Student: A glutamate on one helix of the target, a DUF305 domain-containing protein, hydrogen-bonds to a stretch of this nanobody's CDR2 backbone.

The target is: MRKLPFFPLLMLMIPLLAGAADTHHEMAGMNEENNSGTLSAASKAYLDSMKNMHQQMDAGVRADDPDVAFAQGMIPHHEGAIHMAEVELKYGKDPAMRKLAENVISAQKAEIATMQQWLAAHGQKK

The starting nanobody is: QVQLQESGGGLVQAGGSLRLSCAASGNIFSNAIMGWYRQAPGKERELVAGILIYGITIYADSVKGRFTISRDNAKNTVYLQMNSLKPEDTAVYYCAVIKPGYGSSYKVTTYWGQGTQVTVSS

The predicted pose of the binder on its target:
Amino acid sequence: MRKLPFFPLLMLMIPLLAGAADTHHEMAGMNEENNSGTLSAASKAYLDSMKNMHQQMDAGVRADDPDVAFAQGMIPHHEGAIHMAEVELKYGKDPAMRKLAENVISAQKAEIATMQQWLAAHGQKK
Amino acid sequence: QVQLQESGGGLVQAGGSLRLSCAASGNIFSNAIMGWYRQAPGKERELVAGILIYGITIYADSVKGRFTISRDNAKNTVYLQMNSLKPEDTAVYYCAVIKPGYGSSYKVTTYWGQGTQVTVSS
């Protein structure tokens, strides 16, 4: 009895023979300002929602106490996720995705409230 | 060194409004979690409203739609606008700033204000 061999996916490479006729497109594609100018308003807003999130998460998780590190890392994570969900509610049109974004906001605000109250009670008082 | 000073508490009739202010000394508003907490007699201190580093606001269910937290970074001040006040809102209100802890440093540091009394009469 023989095992079936691999079915290699032989995809036809669709050569992009746009070369000779579209030299202007190549030059335009190399311009950083043109690339920045081609992003949708929604895409720019999503990128802004992620601003500094990684720095705050990195700072937060460095605590020696693993429970503190969890709360300190997850609060900035959730803030970024809520901002992204708000972008969906501003620009998005699909009812299912908009409903999902509403649920994200509600659930993660409740989780942040729990973590913020816990941190306040477990921080050293000054 | 961080110091927090609350103001704007007092006695108010049910249905009335108050605006609390919390002025912070020091450069703490960037990368800090801020909030208003309250403690009624015989109860634990509870979060009322929070404002996060990038402007997301959170509220306790009991105050949603009535209270609004905001901040003015240029003045190092956080505010709590309290509308439609109820007798059950009576408490000492505390401003707090949570500063993250690092590595071998200590637990997260929470800076508390002295508190301001809010009393809502029926």

Tutor: That is target E79, with each chain numbered sequentially rather than by an antibody scheme. All the structures and changes in binding here are computed, and none is confirmed by experiment.

Student: Binder I56 lies against target E79, I82 and H83, its backbone bonded to E79. With I56Q, is binding tightened or loosened?

Tutor: Greatly loosened, by the look of the prediction. No reliable pose emerges, so I can only infer that polar glutamine is a poor substitute for a compact hydrophobe beside target I82.

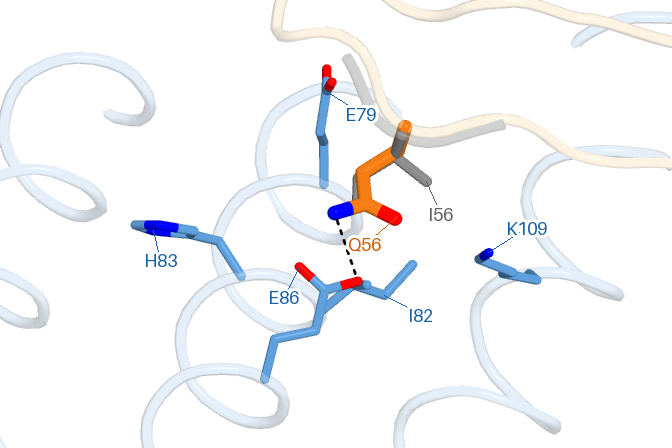
Binder I56Q, with the old side chain gray, the new one orange, and target E79, I82, H83, E86 and K109 blue. In every panel, a dashed line is a polar contact in that particular model; a bond that most other predictions lack is treated as absent in the text.

Student: In CDR3, binder T110 pairs its backbone with those of target Q124 and K126. What is the impact of T110I on binding strength?

Tutor: Predicted strength decreases. The isoleucine holds no lasting contact, and binder M34 loses its backbone bond to target Q116. The bulkier, nonpolar side chain may unsettle the strand pairing.

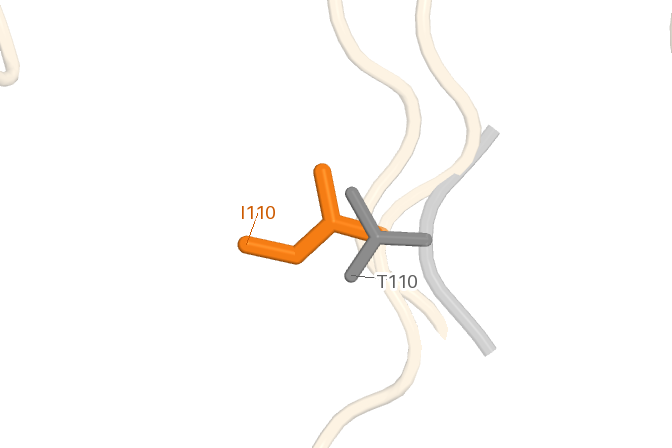
Binder T110I, with the old binder laid onto the new pose.

Student: Binder Y54 touches target N52 and E79 and bonds through its backbone to E79 and H83, while binder Y106 has no regular partner. What happens to binding with Y54F/Y106Q?

Tutor: Binding is predicted to improve, making this the running best. F54 keeps those contacts and adds target M53 and Q56. Q106 stays free, though neighbouring binder K107 now meets target Q124. Shedding the hydroxyl may suit the surface near M53, but neither replacement is tested alone.

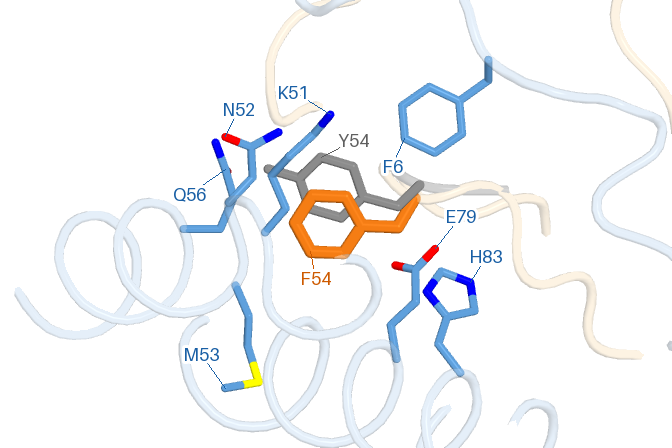
Binder Y54F near target N52, M53, Q56, E79 and H83, with the old binder laid onto the new pose.

Student: Binder I56 now touches target K109 as well as E79, I82 and H83, and binder K107 rests on target Q124. Does I56Y/K107T tighten or loosen binding?

Tutor: It loosens sharply in the model. The tyrosine reaches target I82, H83 and E86 and hydrogen-bonds to H83, but gives up the backbone bond to E79. T107 only grazes target A59. The large ring may displace CDR2, although either replacement could be responsible.

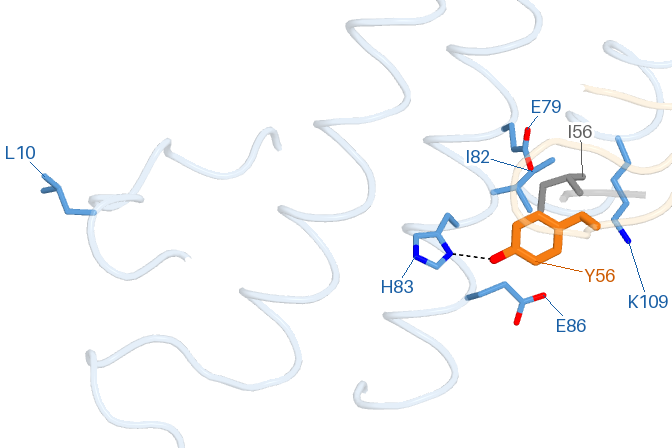
Binder I56Y among target E79, I82, H83, E86 and K109.

Student: How does I56Q affect binding strength on this running best, where the isoleucine has that added contact with target K109?

Tutor: Computed strength again decreases steeply. The glutamine hydrogen-bonds to target E86 and K109, yet lets go of E79, and binder L52 leaves target I75. New polar bonds apparently cannot make up for a poorly seated loop.

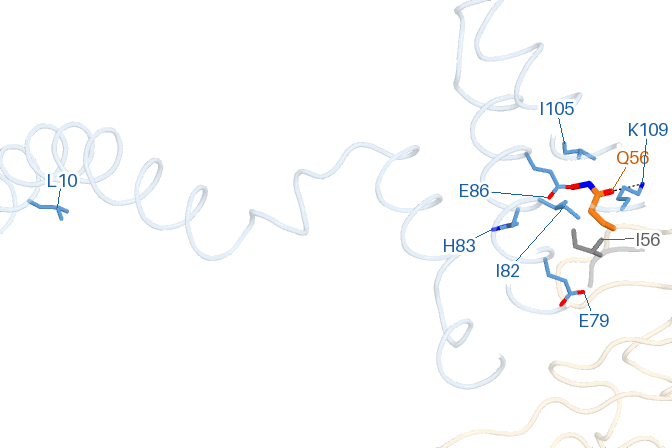
Binder I56Q beside target E79, I82, H83, E86 and K109.

Student: Binder F54 covers target N52, M53, Q56 and E79, and both it and binder G55 offer backbone bonds to E79. What happens with F54Q/G55D?

Tutor: Binding is expected to deteriorate badly, and there is no trustworthy pose to inspect. Losing the hydrophobic ring and placing a negative charge near target E79 are both plausible causes.

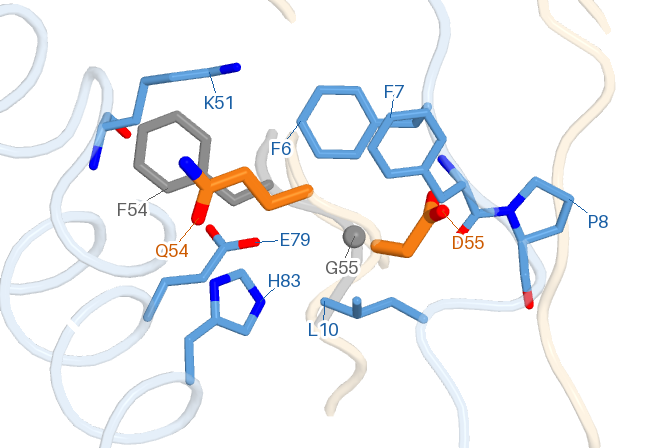
Binder F54Q/G55D laid onto the earlier design's pose, near target K51, E79 and H83.

Student: In CDR1, binder M34 meets target Q116 through a backbone hydrogen bond. With M34V, is binding tighter or looser?

Tutor: Looser, going by the prediction. That bond survives, but binder L52 parts from target I75, and CDR3 loses contacts with target R62 and D64. Perhaps the methionine supports the loops from within the nanobody.

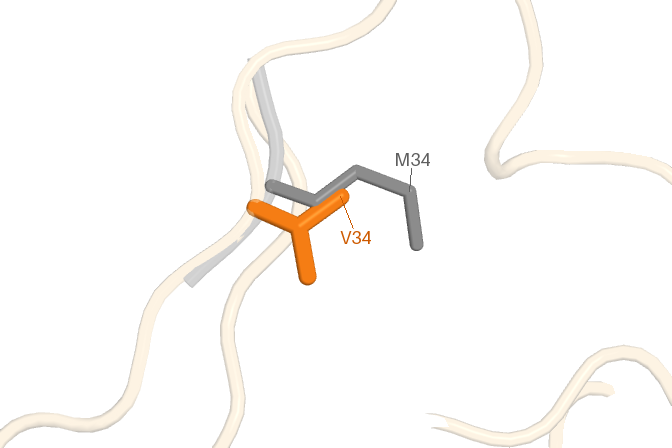
Binder M34V, with no target residue close enough to draw.

Student: Binder N31 just brushes target Q56. What does N31D do to binding strength?

Tutor: Modelled strength decreases. The aspartate hydrogen-bonds to target Q56, while CDR3 again loses contacts with target R62 and D64. The local contact does not explain the decline.

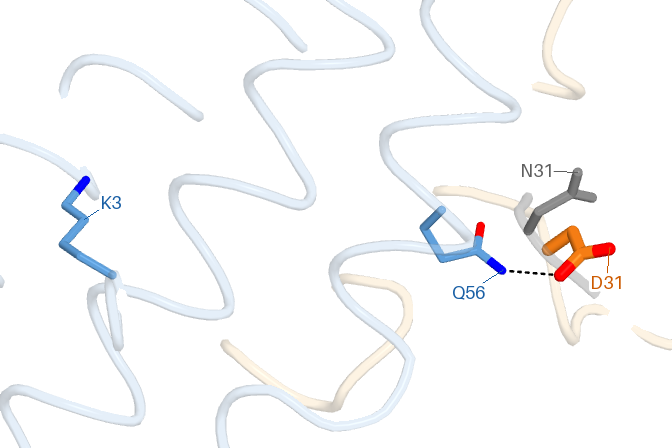
Binder N31D with target K3 and Q56.

Student: What happens when the binder carries F54M, replacing the ring that lies on target N52, M53, Q56 and E79?

Tutor: Predicted binding improves, and this design becomes the running best. Methionine settles against target M53, P76 and E79, keeping the backbone bonds to E79 and H83. A flexible, unbranched hydrophobe seems able to reach P76 without disturbing the loop.

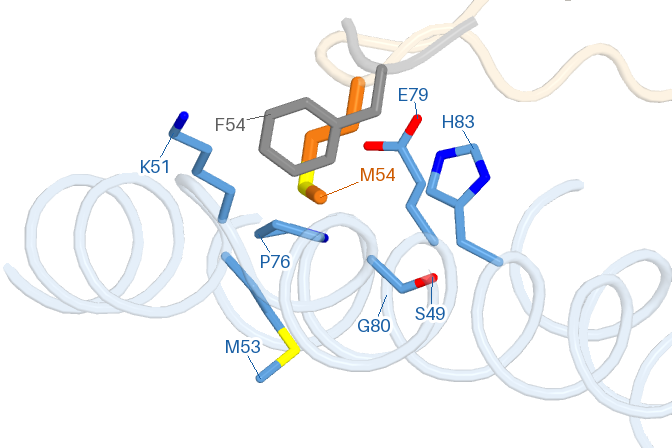
Binder F54M among target M53, P76, E79, G80 and H83.

Student: Binder G50 makes only glancing contact with target Q116. Does G50A tighten or loosen binding?

Tutor: It loosens greatly, according to the model. Alanine scarcely touches target Q116 either, and binder M34 loses its backbone bond to that residue. There may be no room here for even a methyl group, or the backbone may need glycine's freedom.

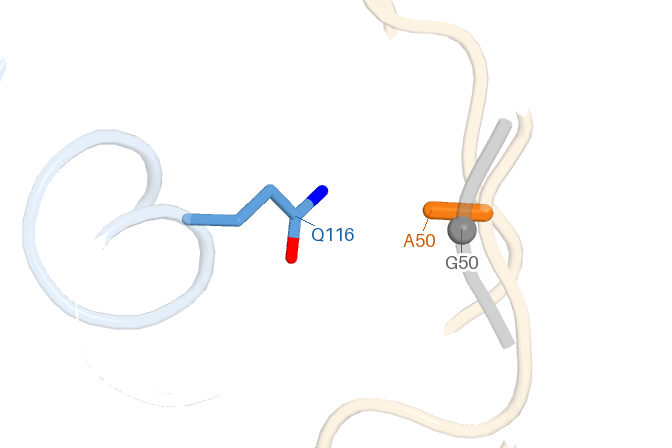
Binder G50A next to target Q116.

Student: Binder L52 nestles among target I75, E79 and I112, and binder G103 bonds backbone to backbone with target R62 and D64. What is the impact of L52F/G103F?

Tutor: Predicted binding strength falls a long way. The pose shifts, neither phenylalanine finds a stable contact, and binder Y37 loses target Q116 and A120. One or both rings are probably too bulky for the original fit.

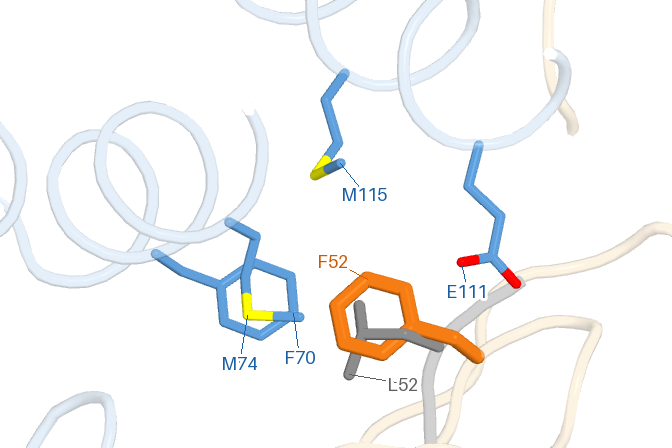
Binder L52F with target F70, M74, E111 and M115, the old binder laid onto the new pose.

Student: Binder Y102 leans on target R62, and binder G50 still skims target Q116. What becomes of binding with G50L/Y102E?

Tutor: It deteriorates severely in the prediction. Leucine presses on target Q116, but binder M34 and L47 lose their hold there, and E102 has no steady partner. Crowding around Q116 would fit the alanine result too, though losing the tyrosine may contribute.

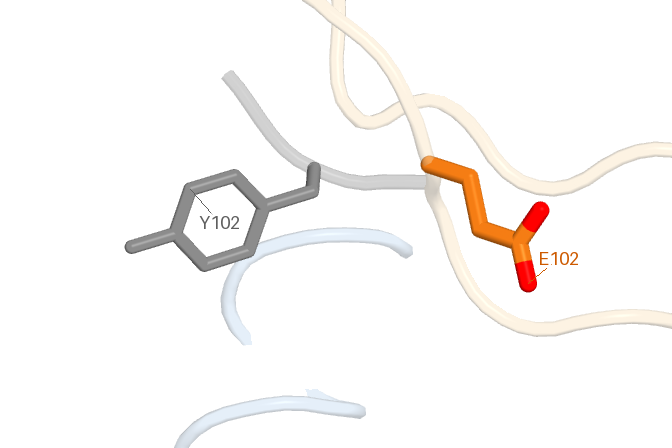
Binder Y102E, with the old binder laid onto the new pose.

Student: Binder T109 sits against target K126. With T109S, is binding tightened or loosened?

Tutor: Seemingly neither, as computed, so the running best stands. Serine touches target Q124 and K126, suggesting that threonine's methyl group matters little here.

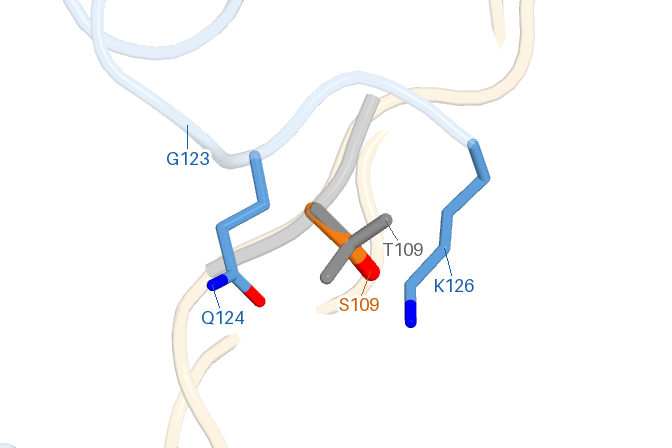
Binder T109S alongside target G123, Q124 and K126.

Student: Binder G55 contributes a backbone bond to target E79. How does G55F affect binding strength?

Tutor: Predicted strength is essentially unaffected, and the replacement is not kept. The backbone bond persists and the ring adds no contact of its own, so it probably points away from the target.

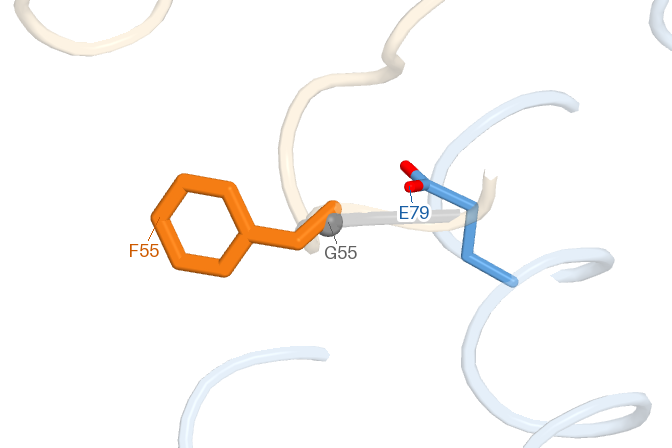
Binder G55F beside target E79.

Student: Binder M54 contacts target M53, P76 and E79, and binder G103 pairs with the backbone of target R62 and D64. What happens with M54R/G103S?

Tutor: Binding is expected to stay level, leaving the running best unchanged. Arginine trades target M53 and P76 for hydrogen bonds to the backbone of D48, S49 and K51, while its own backbone still holds E79 and H83. Serine lightly touches target R62, A63 and D64. The replacements could each be neutral, or they could cancel.

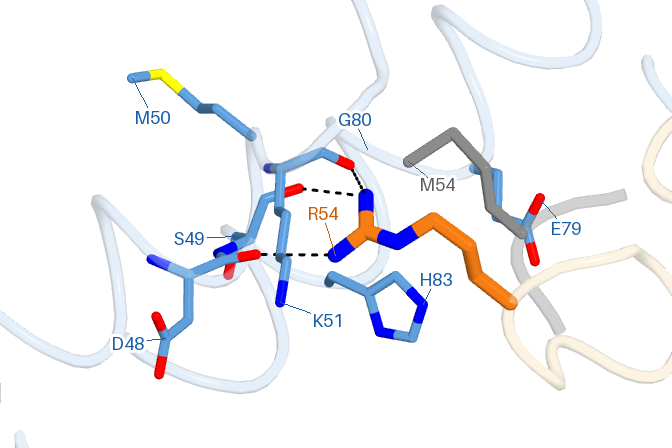
Binder M54R near target D48, S49, K51, E79 and H83.

Student: Does M54V, shortening the side chain that reaches target M53 and P76, tighten or loosen binding?

Tutor: The prediction is much looser binding. Valine touches only target E79 and H83, and binder positions 54 to 56 all lose their backbone bonds to E79. Branching so near the backbone may distort the loop around the glutamate.

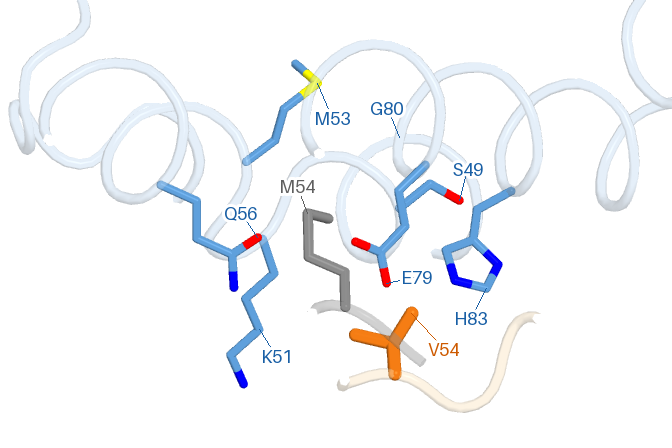
Binder M54V with target M53, Q56, E79 and H83.

Student: Binder S104 rests on target D64, and binder M54 on target M53, P76 and E79. What is the impact of M54Y/S104L?

Tutor: Computed binding strength decreases. Tyrosine hydrogen-bonds to target Q56 but gives up M53, P76 and the backbone bond to H83, while leucine stays on target D64. That points toward the tyrosine as the poorer fit, without clearing the leucine.

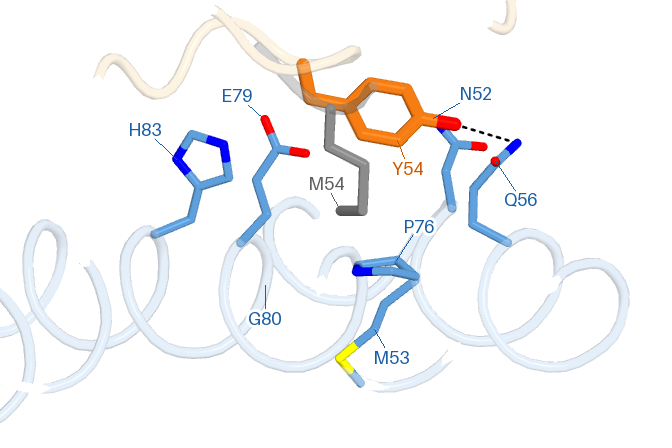
Binder M54Y among target N52, M53, Q56, P76 and E79.

Student: What happens with G103S alone, given that glycine's backbone bonds to target R62 and D64?

Tutor: Binding is predicted to improve, giving a new running best. Serine loses those bonds and merely skirts target R62, A63 and D64. However, binder K107 gains a salt bridge to target D64, and binder Y102 moves from target R62 to A59 and G60. The benefit probably comes from CDR3 resettling, and it suggests that M54R offsets this gain in the paired design.

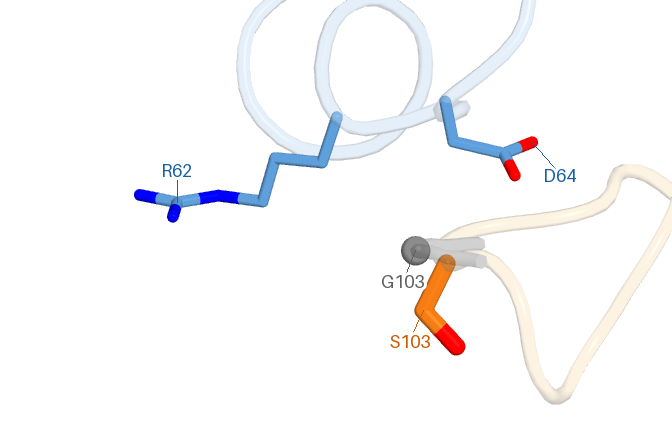
Binder G103S beside target R62 and D64.

Student: Which design is best overall?

Tutor: The one carrying Y54M/G103S/Y106Q relative to the start. It is predicted to bind far better than the starting nanobody, with a confidently modelled interface.

Its sequence is: QVQLQESGGGLVQAGGSLRLSCAASGNIFSNAIMGWYRQAPGKERELVAGILIMGITIYADSVKGRFTISRDNAKNTVYLQMNSLKPEDTAVYYCAVIKPGYSSSQKVTTYWGQGTQVTVSS

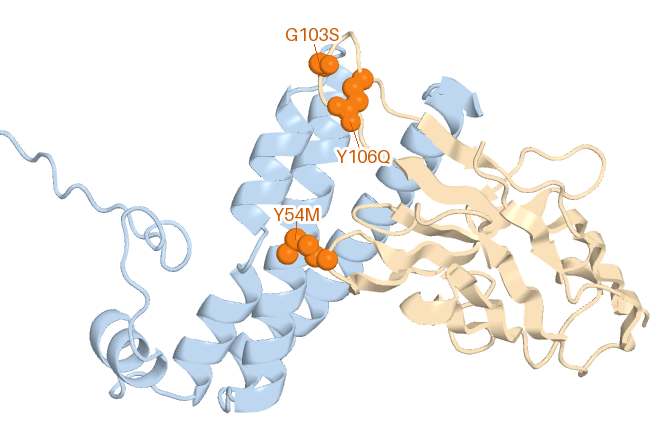
The whole final complex, with the target pale blue, the binder pale orange and the side chains that differ from the start as orange spheres.

Student: So what does this target want from a binder?

Tutor: The predictions favor a CDR2 whose backbone at positions 54 to 56 holds target E79, surrounded by hydrophobic side chains of moderate size. Binder L52 covers target I75 and I112, binder I56 covers target I82, and flexible methionine at binder 54 reaches target M53 and P76.

Around target Q116 and A120, they favor keeping binder G50 and M34, with the framework residues Y37, L47 and W112 supplying further contact. In CDR3, they favor V108 and T110 pairing with the target's terminal strand, and serine at 103, with binder K107 meeting target D64. Q106 is carried along, but its own contribution is unknown.

Binder position 55 tolerates phenylalanine and 109 tolerates serine, without predicted gain. The replacements to avoid are valine at 54, glutamine at 56, added bulk at 50 and, less severely, N31D, M34V and T110I. Aromatic rings at 52, 56 or 103 and acids at 55 or 102 are suspect, though they appear only in paired replacements. An extra side-chain hydrogen bond seems a poor trade whenever it costs the backbone's grip on target E79.